# Fitting a nanobody to a YceI-like protein

How can a binder grip a surface that is mostly loop, with oily and charged groups side by side? This site mixes methionines, prolines and aromatic rings with aspartates and lysines. Burying the first group is generally favorable, while burying the second is costly without polar partners.

The target is a lipid/polyisoprenoid-binding YceI-like domain-containing protein from Flavobacteriales, and the binder is a nanobody. All structures and changes in binding here come from prediction, not experiment.

Target sequence: MPHLICRKQVQKQLNIKKMKNSFKSLLVMFAVAMFGFVNAQNITGKSTKVSVDGTSPMHDWTMTASAANFSGKVNGNTITNVKFSMPVKNLKSTKGKMMDNKAYDALNADKNPNISFSAATLNMGKSNLAGKLTIAGVTKDISFPVTVTKNGASYHIIGSENIKLSDFGLARPGFMGVKTGDAMKVTVHITAN

Starting nanobody: QVQLQESGGGLVQAGDSLRLSCTTSGSTFSTITIGWFRQAPGEEREFGASISTRGRTYYADSVKGRFTISRDNAKNTVYLQMNSLKAEDTAVYYCAARPASDPGAFPEIDYWGQGTQVTVSS

A model of the two together, with the target as the first chain:
């Protein structure tokens, strides 16, 4: 009777040890899978804000957009396949529809409804982002400073570029003979995950 | 709130010179961009010249080289010196103001004077 109970306890302890080894192997496999998943992931814009700052003979002006499309693929310390697109008609001023419509006409929004940018690679941290900017059907190679920071699961992208309407073959919009300056500053703030 | 008062209009002959004045009140002059607009008979009001708070000047192509805008902050006054006047310069000249810190998509003119007539005879 004591020997039979002792044999059962040894067999039970061996079976428990066998299960512990299988569980350790499964945990390692899950950890590897989770690590690989985190390192190769598509991100999309959750918040996209654009500011356009310009001049005129009577005052400086600003237009803003609070919606645009951003996507990219995180690969370690880079974001690849960077795409940005914004409807021209998302740009708004504080001054009402008539002034907004003058900007849309100047950008040929009916024929070319989107401003777009693409780049192959965007580095984490501070860098220059080289890519193709398309405005009113005209594509230009640009390179401009950007800062990419990671905060938890989110990526924050801030970039600023000076553009000229004349570089895209665009006239300067005006009212009563007051026309915008040719140069303007575009600032982009993106939060993606 | 800004009040604007134009003076110095009148009847002159082609080739003459004339100086317009725009005096401001009711706001801090140093924070205001001042411009001159003109309206010829049967035409829409049109930009002529402006001067920023920092003294940067702008001119319409039709007046560039003939008109000079200046400001005297001590007198709260903007001057438009008009030289080599032509019959096509005949218009009512309006002083206009925009606060320099007021952002917007497009030039918007908040304050206008009553206007002063300039007539240039051939």
């Amino acid at each position: 009777m004591p020997h039979l109970i002792c044999r059962k306890q040894v067999q039970k302890q061996l079976n428990i040890k066998k299960m512990k080894n299988s569980f350790k192997s499964l945990l390692v496999m899950f950890a590897v899978a989770m690590f690989g998943f985190v390192n190769a992931q598509n991100i999309t814009g959750k918040s996209t804000k654009v500011s356009v700052d310009g001049t005129s003979p009577m005052h400086d002006w600003t237009m803003t957009a609070s919606a645009a499309n951003f996507s990219g693929k995180v690969n370690g310390n880079t974001i690849t396949n960077v795409k940005f697109s914004m409807p021209v008609k998302n740009l708004k001023s504080t001054k009402g529809k008539m002034m907004d419509n003058k900007a849309y006409d100047a950008l040929n929004a009916d024929k070319n409804p989107n401003i777009s940018f693409s780049a192959a690679t965007l580095n984490m941290g501070k860098s220059n982002l080289a890519g193709k900017l398309t405005i009113a059907g005209v594509t230009k190679d640009i390179s401009f400073p950007v800062t990419v920071t990671k905060n938890g699961a989110s990526y924050h992208i801030i970039g600023s570029e000076n553009i000229k309407l004349s570089d895209f073959g665009l006239a300067r919009p005006g009212f009563m003979g007051v026309k915008t300056g040719d140069a303007m500053k575009v600032t982009v703030h993106i939060t993606a995950n | 709130q800004v009040q604007l008062q134009e003076s110095g209009g009148g009847l002159v002959q082609a080739g003459d010179s004339l100086r317009l004045s725009c005096t401001t009140s009711g706001s801090t002059f140093s924070t205001i961009t001042i411009g001159w607009f003109r309206q010829a008979p049967g035409e829409e009001r049109e930009f002529g010249a402006s001067i920023s708070t920092r003294g940067r000047t702008y001119y319409a192509d039709s007046v560039k080289g003939r008109f000079t805008i200046s400001r005297d902050n001590a007198k709260n006054t903007v001057y438009l010196q008009m030289n080599s006047l032509k019959a096509e310069d005949t218009a009512v000249y309006y002083c206009a103001a925009r606060p320099a810190s007021d952002p917007g998509a497009f030039p918007e003119i908040d304050y206008w004077g009553q206007g002063t007539q300039v007539t240039v005879s051939s």

Numbering runs sequentially along each chain, without an antibody scheme. Every mutation is made in the binder, on the best design so far, called the template.

## Round 1

What do Ser50Glu in CDR2, with Gly104Asn and Ile109Leu in CDR3, do to the starting design?

Result: The variant scores far below it. No reliable pose emerges. In the template, Ser50 hydrogen-bonds to the backbone of target Pro57, Ile109 rests against target Met58, and Gly104 only grazes the surface. A longer, charged glutamate may fit poorly beside Pro57, but any of the mutations could be responsible.

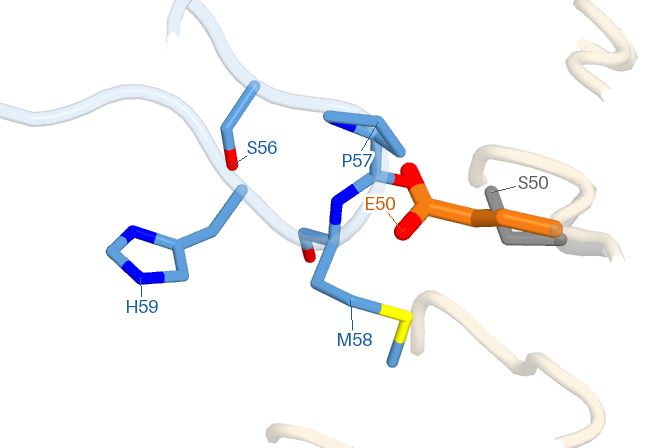
Ser50Glu overlaid on the earlier pose near target Pro57 and Met58, with the old side chain gray, the new one orange and target residues blue. The close-ups each come from a single predicted structure, whose polar contacts are dashed; some don't hold up in repeat predictions, and the text doesn't count them.

## Round 2

How does Pro103Arg in CDR3 fare?

Result: It scores above the template and replaces it. Proline hardly reaches the target. Arginine forms a salt bridge with target Asp53, lies along Asp60 and Trp61, and hydrogen-bonds to Trp61's backbone and to Thr62, including a backbone-to-backbone bond. Its positive charge and hydrogen-bond donors appear to suit these acidic strands.

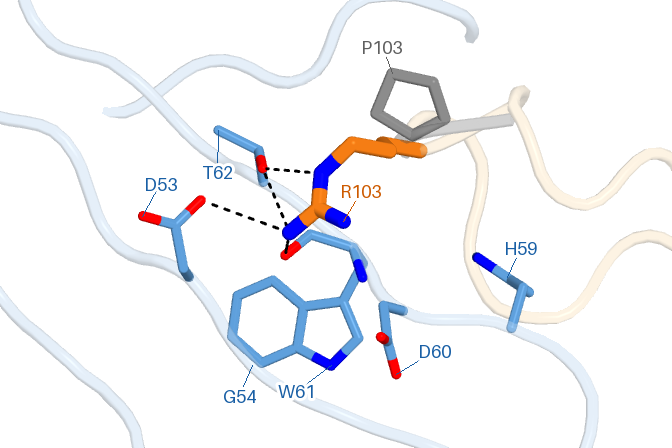
Pro103Arg beside target Asp53, Asp60, Trp61 and Thr62.

## Round 3

What happens with Arg98Phe and Arg103Tyr, both in CDR3?

Result: The pair scores far below the template. The complex cannot be modelled with confidence. Arg98 hydrogen-bonds to target His59 in the template, and Arg103 pairs with target Asp53. Neutral rings cannot supply a salt bridge and may be awkwardly shaped here, though the two effects are not separated.

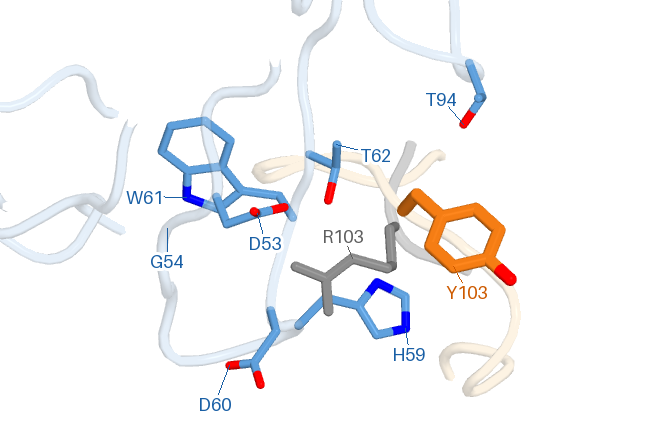
Arg103Tyr near target Asp53, Asp60 and Thr62.

## Round 4

What is the effect of Gly104Val in CDR3?

Result: Valine scores below glycine. It turns glancing contacts into a backbone hydrogen bond to target His59 and packing against Lys95, while binder Arg103 loses touch with target Asp60. More contact at one position need not help. The loop may depend on glycine's small size or backbone freedom.

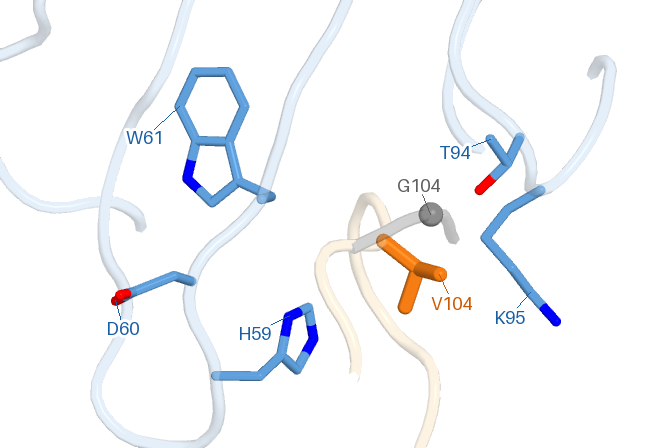
Gly104Val near target His59, Asp60 and Lys95.

## Round 5

How do Ser50Gly and Tyr58Val in CDR2 combine with Arg103His in CDR3?

Result: Together they score far below the template. No dependable pose is found. The mutations remove the hydroxyl that bonds to target Pro57, the ring covering target Ser56 and Pro57, and the long cation reaching target Asp53. Weakening separate anchors at once plausibly explains the drop.

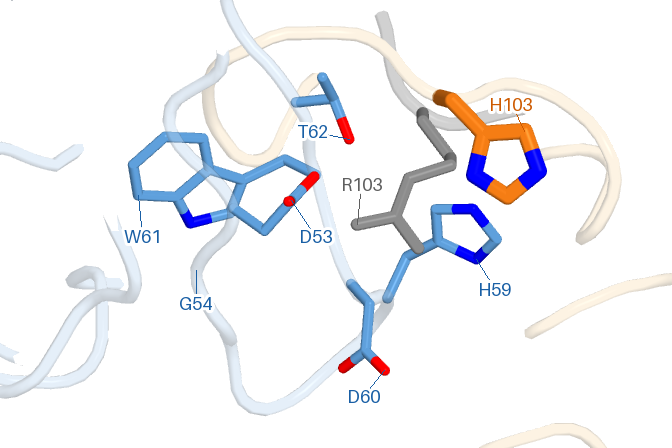
Arg103His near target Asp53, Trp61 and Thr62.

## Round 6

What follows from Asp102Leu, Gly104Pro and Phe106Ile in CDR3?

Result: This design scores below the template. Leu102 gives up aspartate's salt bridge to target Lys95, and Pro104 merely brushes target Trp61. Phe106 spans target His59, Met99, Gly174 and Val178 to Thr180, whereas isoleucine scarcely reaches His59. Binder Arg103 also loses its salt bridge. An oily side chain alone seems no substitute for the broad ring, although the other mutations may contribute.

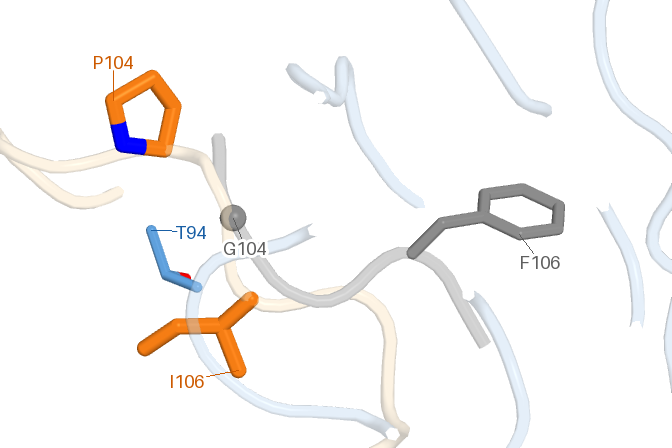
Phe106Ile and Gly104Pro near target Thr94, with the old binder overlaid on the new pose.

## Round 7

Where do Asp102His and Gly104Leu in CDR3 leave the design?

Result: It scores below the template. His102 keeps neither of aspartate's bonds, to target His59 and Lys95, though Leu104 now leans on Lys95. Binder Arg103 gains a backbone hydrogen bond to target Thr94 but leaves Asp53, Asp60 and Trp61. As in round 4, bulk at 104 may displace its neighbor.

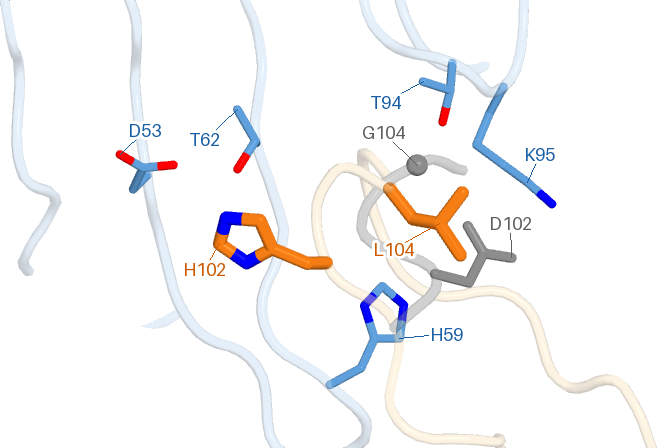
Gly104Leu and Asp102His near target Asp53, His59 and Lys95.

## Round 8

What does Pro107Phe in CDR3 change?

Result: It scores about level with the template, which stays. Proline touches target Met98 and Phe175. The larger ring leaves Met98 but covers Met99, Lys102, Gly174, Phe175 and Val178, a largely nonpolar patch. Binder Phe106 also gains contact with target Trp61. These contacts do not explain why no gain is predicted.

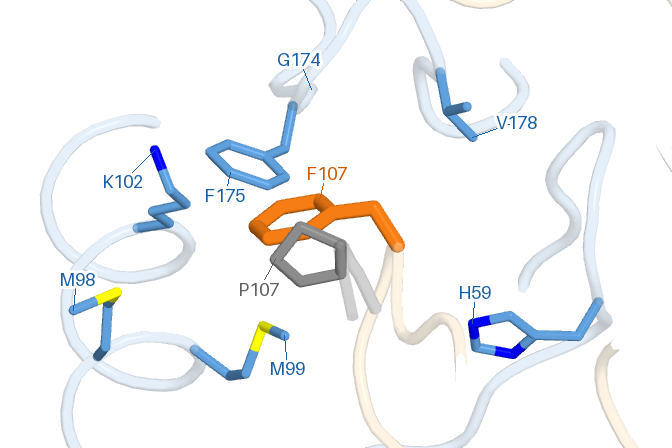
Pro107Phe among target Met99, Lys102, Phe175 and Val178.

## Round 9

What if Pro107Phe comes with Ile32Leu in CDR1 and Asp102Ser in CDR3?

Result: The combination scores above the template and is carried forward. Phe107 covers the same patch plus target Met98, and binder Glu46 gains a hydrogen bond to the backbone of target Gly177. Neither residue at 32 makes lasting contact, and both Asp102 and Arg103 of the template lose their salt bridges in the variant. Since Pro107Phe alone is neutral, the gain seems to need at least one companion mutation, perhaps through loop shape.

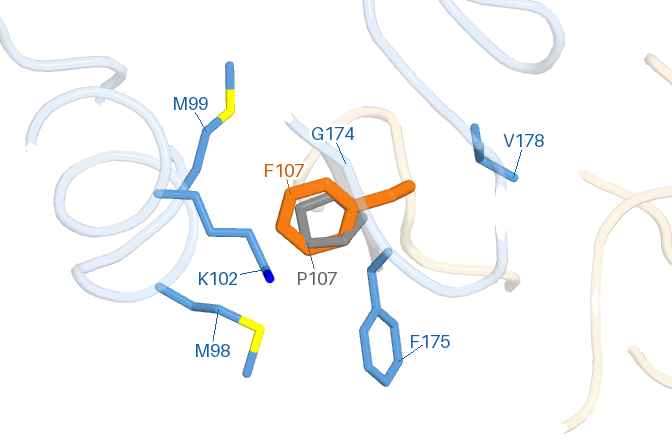
Pro107Phe among target Met98, Met99, Phe175 and Val178.

## Round 10

How do Ser50Gly and Tyr58Phe in CDR2 fare with Phe106Tyr in CDR3?

Result: They score far below the new template. The binder has no trustworthy placement. Hydroxyls disappear from both residues facing target Pro57, and one appears on the ring lying against target Trp61, Met99 and Val178. Losing serine's hydrogen bond or burying an unpaired hydroxyl could each be costly.

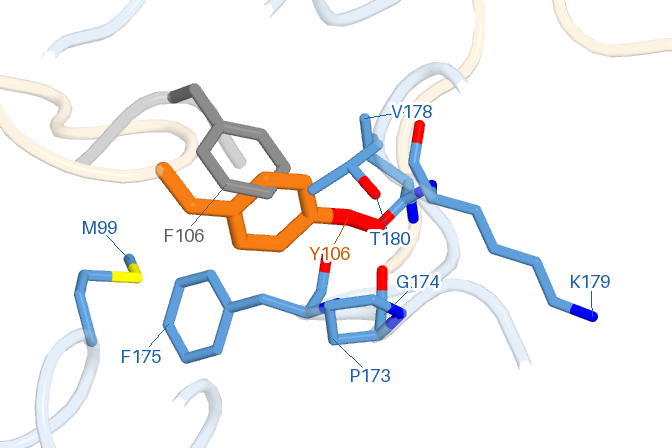
Phe106Tyr near target Met99, Gly174, Val178 and Thr180.

## Round 11

What comes of Tyr58His in CDR2 with Arg98Thr in CDR3?

Result: The score is essentially unchanged, and the template is kept. His58 retains target Pro57 but not Ser56, and Thr98 retains target His59 but not Met58. Binder Thr33 gains a hydrogen bond to Met58's backbone, while Phe106 sheds some contacts. Gains and losses may cancel, and neither original side chain appears essential.

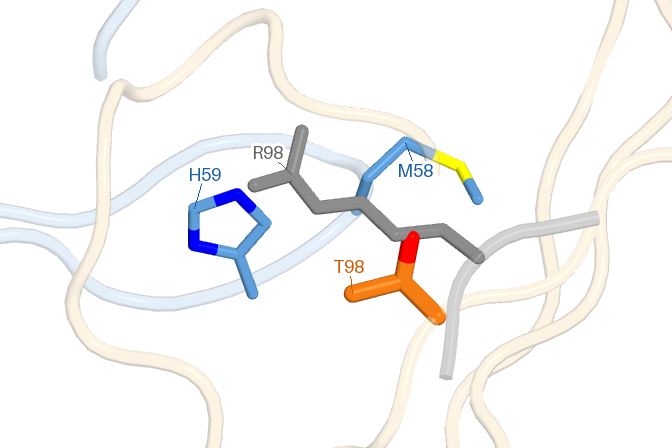
Arg98Thr beside target Met58 and His59.

## Round 12

What about Tyr58Arg in CDR2, with Ser102Pro and Gly104Ala in CDR3?

Result: This set scores far below the template. Arg58 keeps target Pro57 but loses Ser56, Pro102 stays peripheral like serine, and Ala104 gains contact with target Ser93 and Thr94. Binder Phe106 leaves target Ser56 and His59. These modest shifts hardly explain the drop, but proline and alanine may overconstrain the loop.

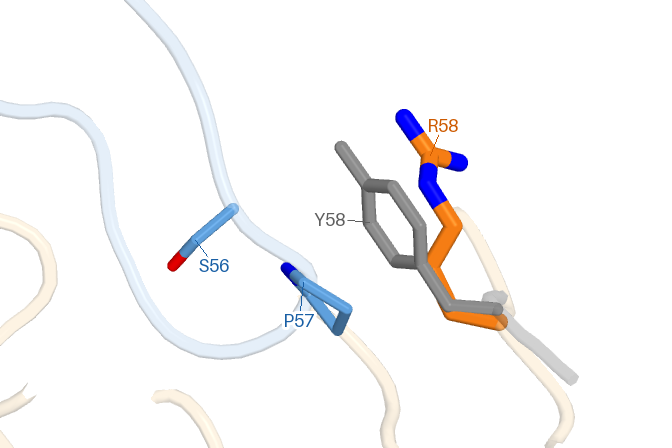
Tyr58Arg beside target Ser56 and Pro57.

## Round 13

How does the design respond to Thr33Val in CDR1 and Ala105Gly in CDR3?

Result: It scores far below the template. Valine touches target Met58 just as threonine does, but glycine loses alanine's contact with target Met99. Binder Glu46 loses its hydrogen bond, although Arg103 regains its salt bridge to target Asp53. Alanine's methyl may help seat the loop, but Thr33's hydroxyl could also matter.

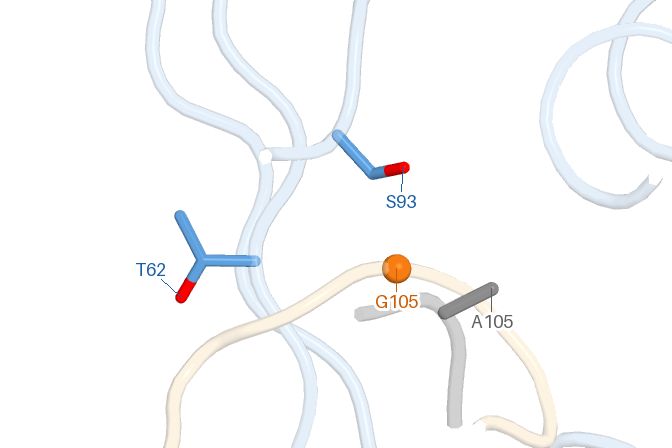
Ala105Gly near target Thr62 and Ser93, with the old binder overlaid on the new pose.

## Round 14

What do Ser50Tyr in CDR2 and Phe107Trp in CDR3 bring?

Result: The variant scores far below the template. Its pose is too uncertain to interpret. Ser50 sits directly against target Pro57, and Phe107 already reaches from target Met98 to Val178, so either larger ring may lack room.

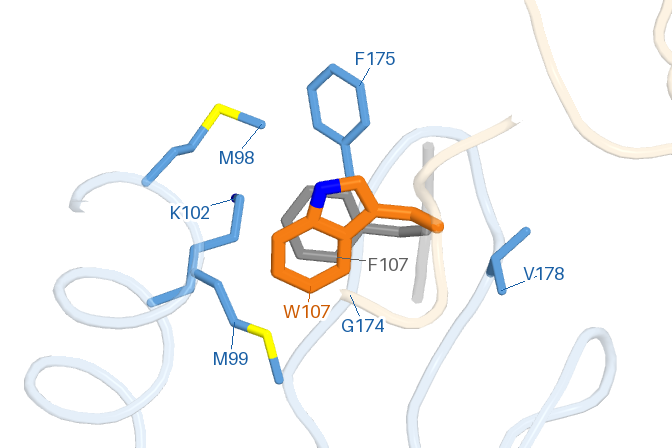
Phe107Trp near target Met98, Met99, Phe175 and Val178.

## Round 15

How does Tyr58Phe in CDR2 combine with Arg98Leu and Phe106Asp in CDR3?

Result: Together they score far below the template. Phe58 still meets target Pro57, and Leu98 keeps target Met58 and His59. Asp106, however, trades the ring's extensive contacts for target Lys95 alone, and binder Phe107 loses part of its patch. A carboxylate in this largely nonpolar space is the likeliest cause, though it is not tested alone.

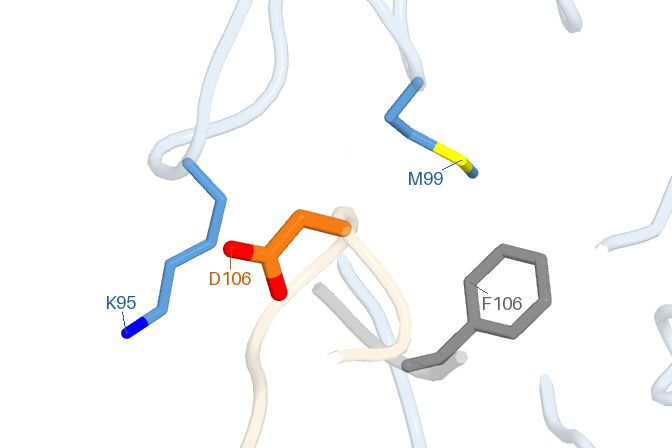
Phe106Asp near target Lys95 and Met99, with the old binder overlaid on the new pose.

## Round 16

What does Arg103Pro, a return to the starting CDR3 residue, do?

Result: Proline scores far below arginine. In this template, Arg103 makes a backbone hydrogen bond to target Lys95, while proline makes no lasting contact. Binder Glu46, Ser50 and Arg98 lose contacts too. Proline's rigid backbone and missing amide hydrogen may unsettle the loop, so the benefit of arginine probably goes beyond charge.

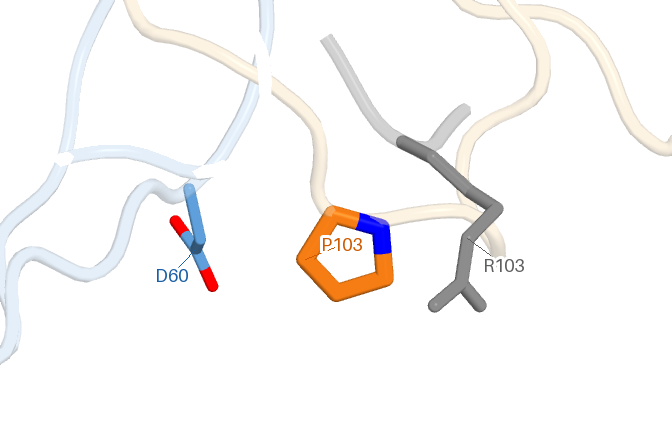
Arg103Pro near target Asp60, with the old binder overlaid on the new pose.

## Round 17

What happens when Tyr58His in CDR2 accompanies Arg98Pro in CDR3?

Result: The pair scores above the template and takes its place. His58 keeps target Pro57, and Pro98 matches arginine's contacts with target Met58 and His59. Framework residues Phe37 and Arg45 gain target Met58 and Met176, respectively. This variant differs from round 11 only at position 98, so proline outperforms threonine there, perhaps by bracing the loop's base while covering Met58.

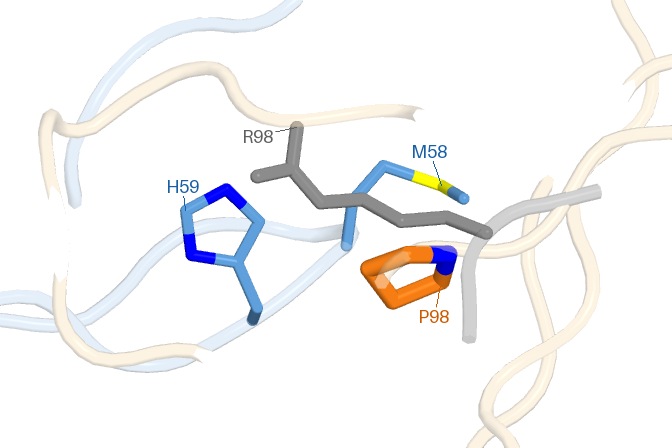
Arg98Pro beside target Met58 and His59.

## The final design

The round 17 design is the best overall and scores far above the start, with a confidently predicted interface. It carries Ile32Leu, Tyr58His, Arg98Pro, Asp102Ser, Pro103Arg and Pro107Phe.

Final nanobody: QVQLQESGGGLVQAGDSLRLSCTTSGSTFSTLTIGWFRQAPGEEREFGASISTRGRTHYADSVKGRFTISRDNAKNTVYLQMNSLKAEDTAVYYCAAPPASSRGAFFEIDYWGQGTQVTVSS

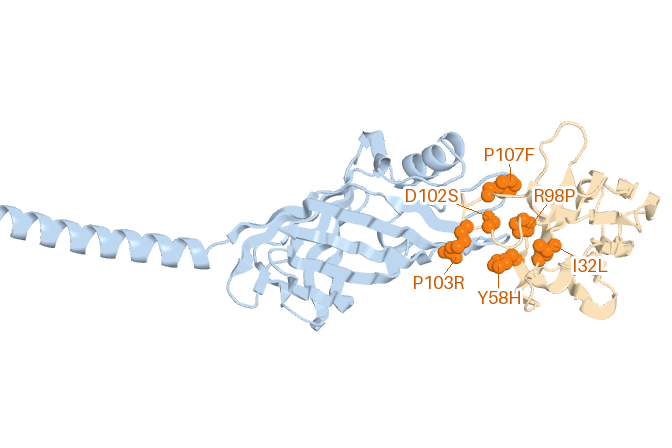
The final complex, with the target pale blue, the binder pale orange and side chains that differ from the start as orange spheres.

## What this target wants

The predictions favor nonpolar cover for the target's exposed loops. Binder Thr33, Phe37, Phe47, Pro98 and Ile109 surround target Met58, while Phe37, Phe47, Phe107 and Trp112 engage target Met176. Target Pro57 takes a ring at binder position 58 and a hydrogen bond from the small Ser50.

In CDR3, they favor phenylalanine at 106, against target Trp61, Met99 and Pro173, with Ala105 and Phe107 alongside. Polar contacts complete the modelled interface: Arg103 pairs with target Asp53 and Asp60, Arg103 and Gly104 bond to the backbone of target Thr62, and Glu108 pairs with target Lys95.

The clearest things to avoid, each tested alone, are proline at 103 and valine at 104. Every variant replacing Ser50, Gly104, Ala105 or Phe106 scores lower, though mostly with other mutations present. The predictions therefore favor keeping 50, 104 and 105 small, 106 aromatic and nonpolar, and 103 an arginine.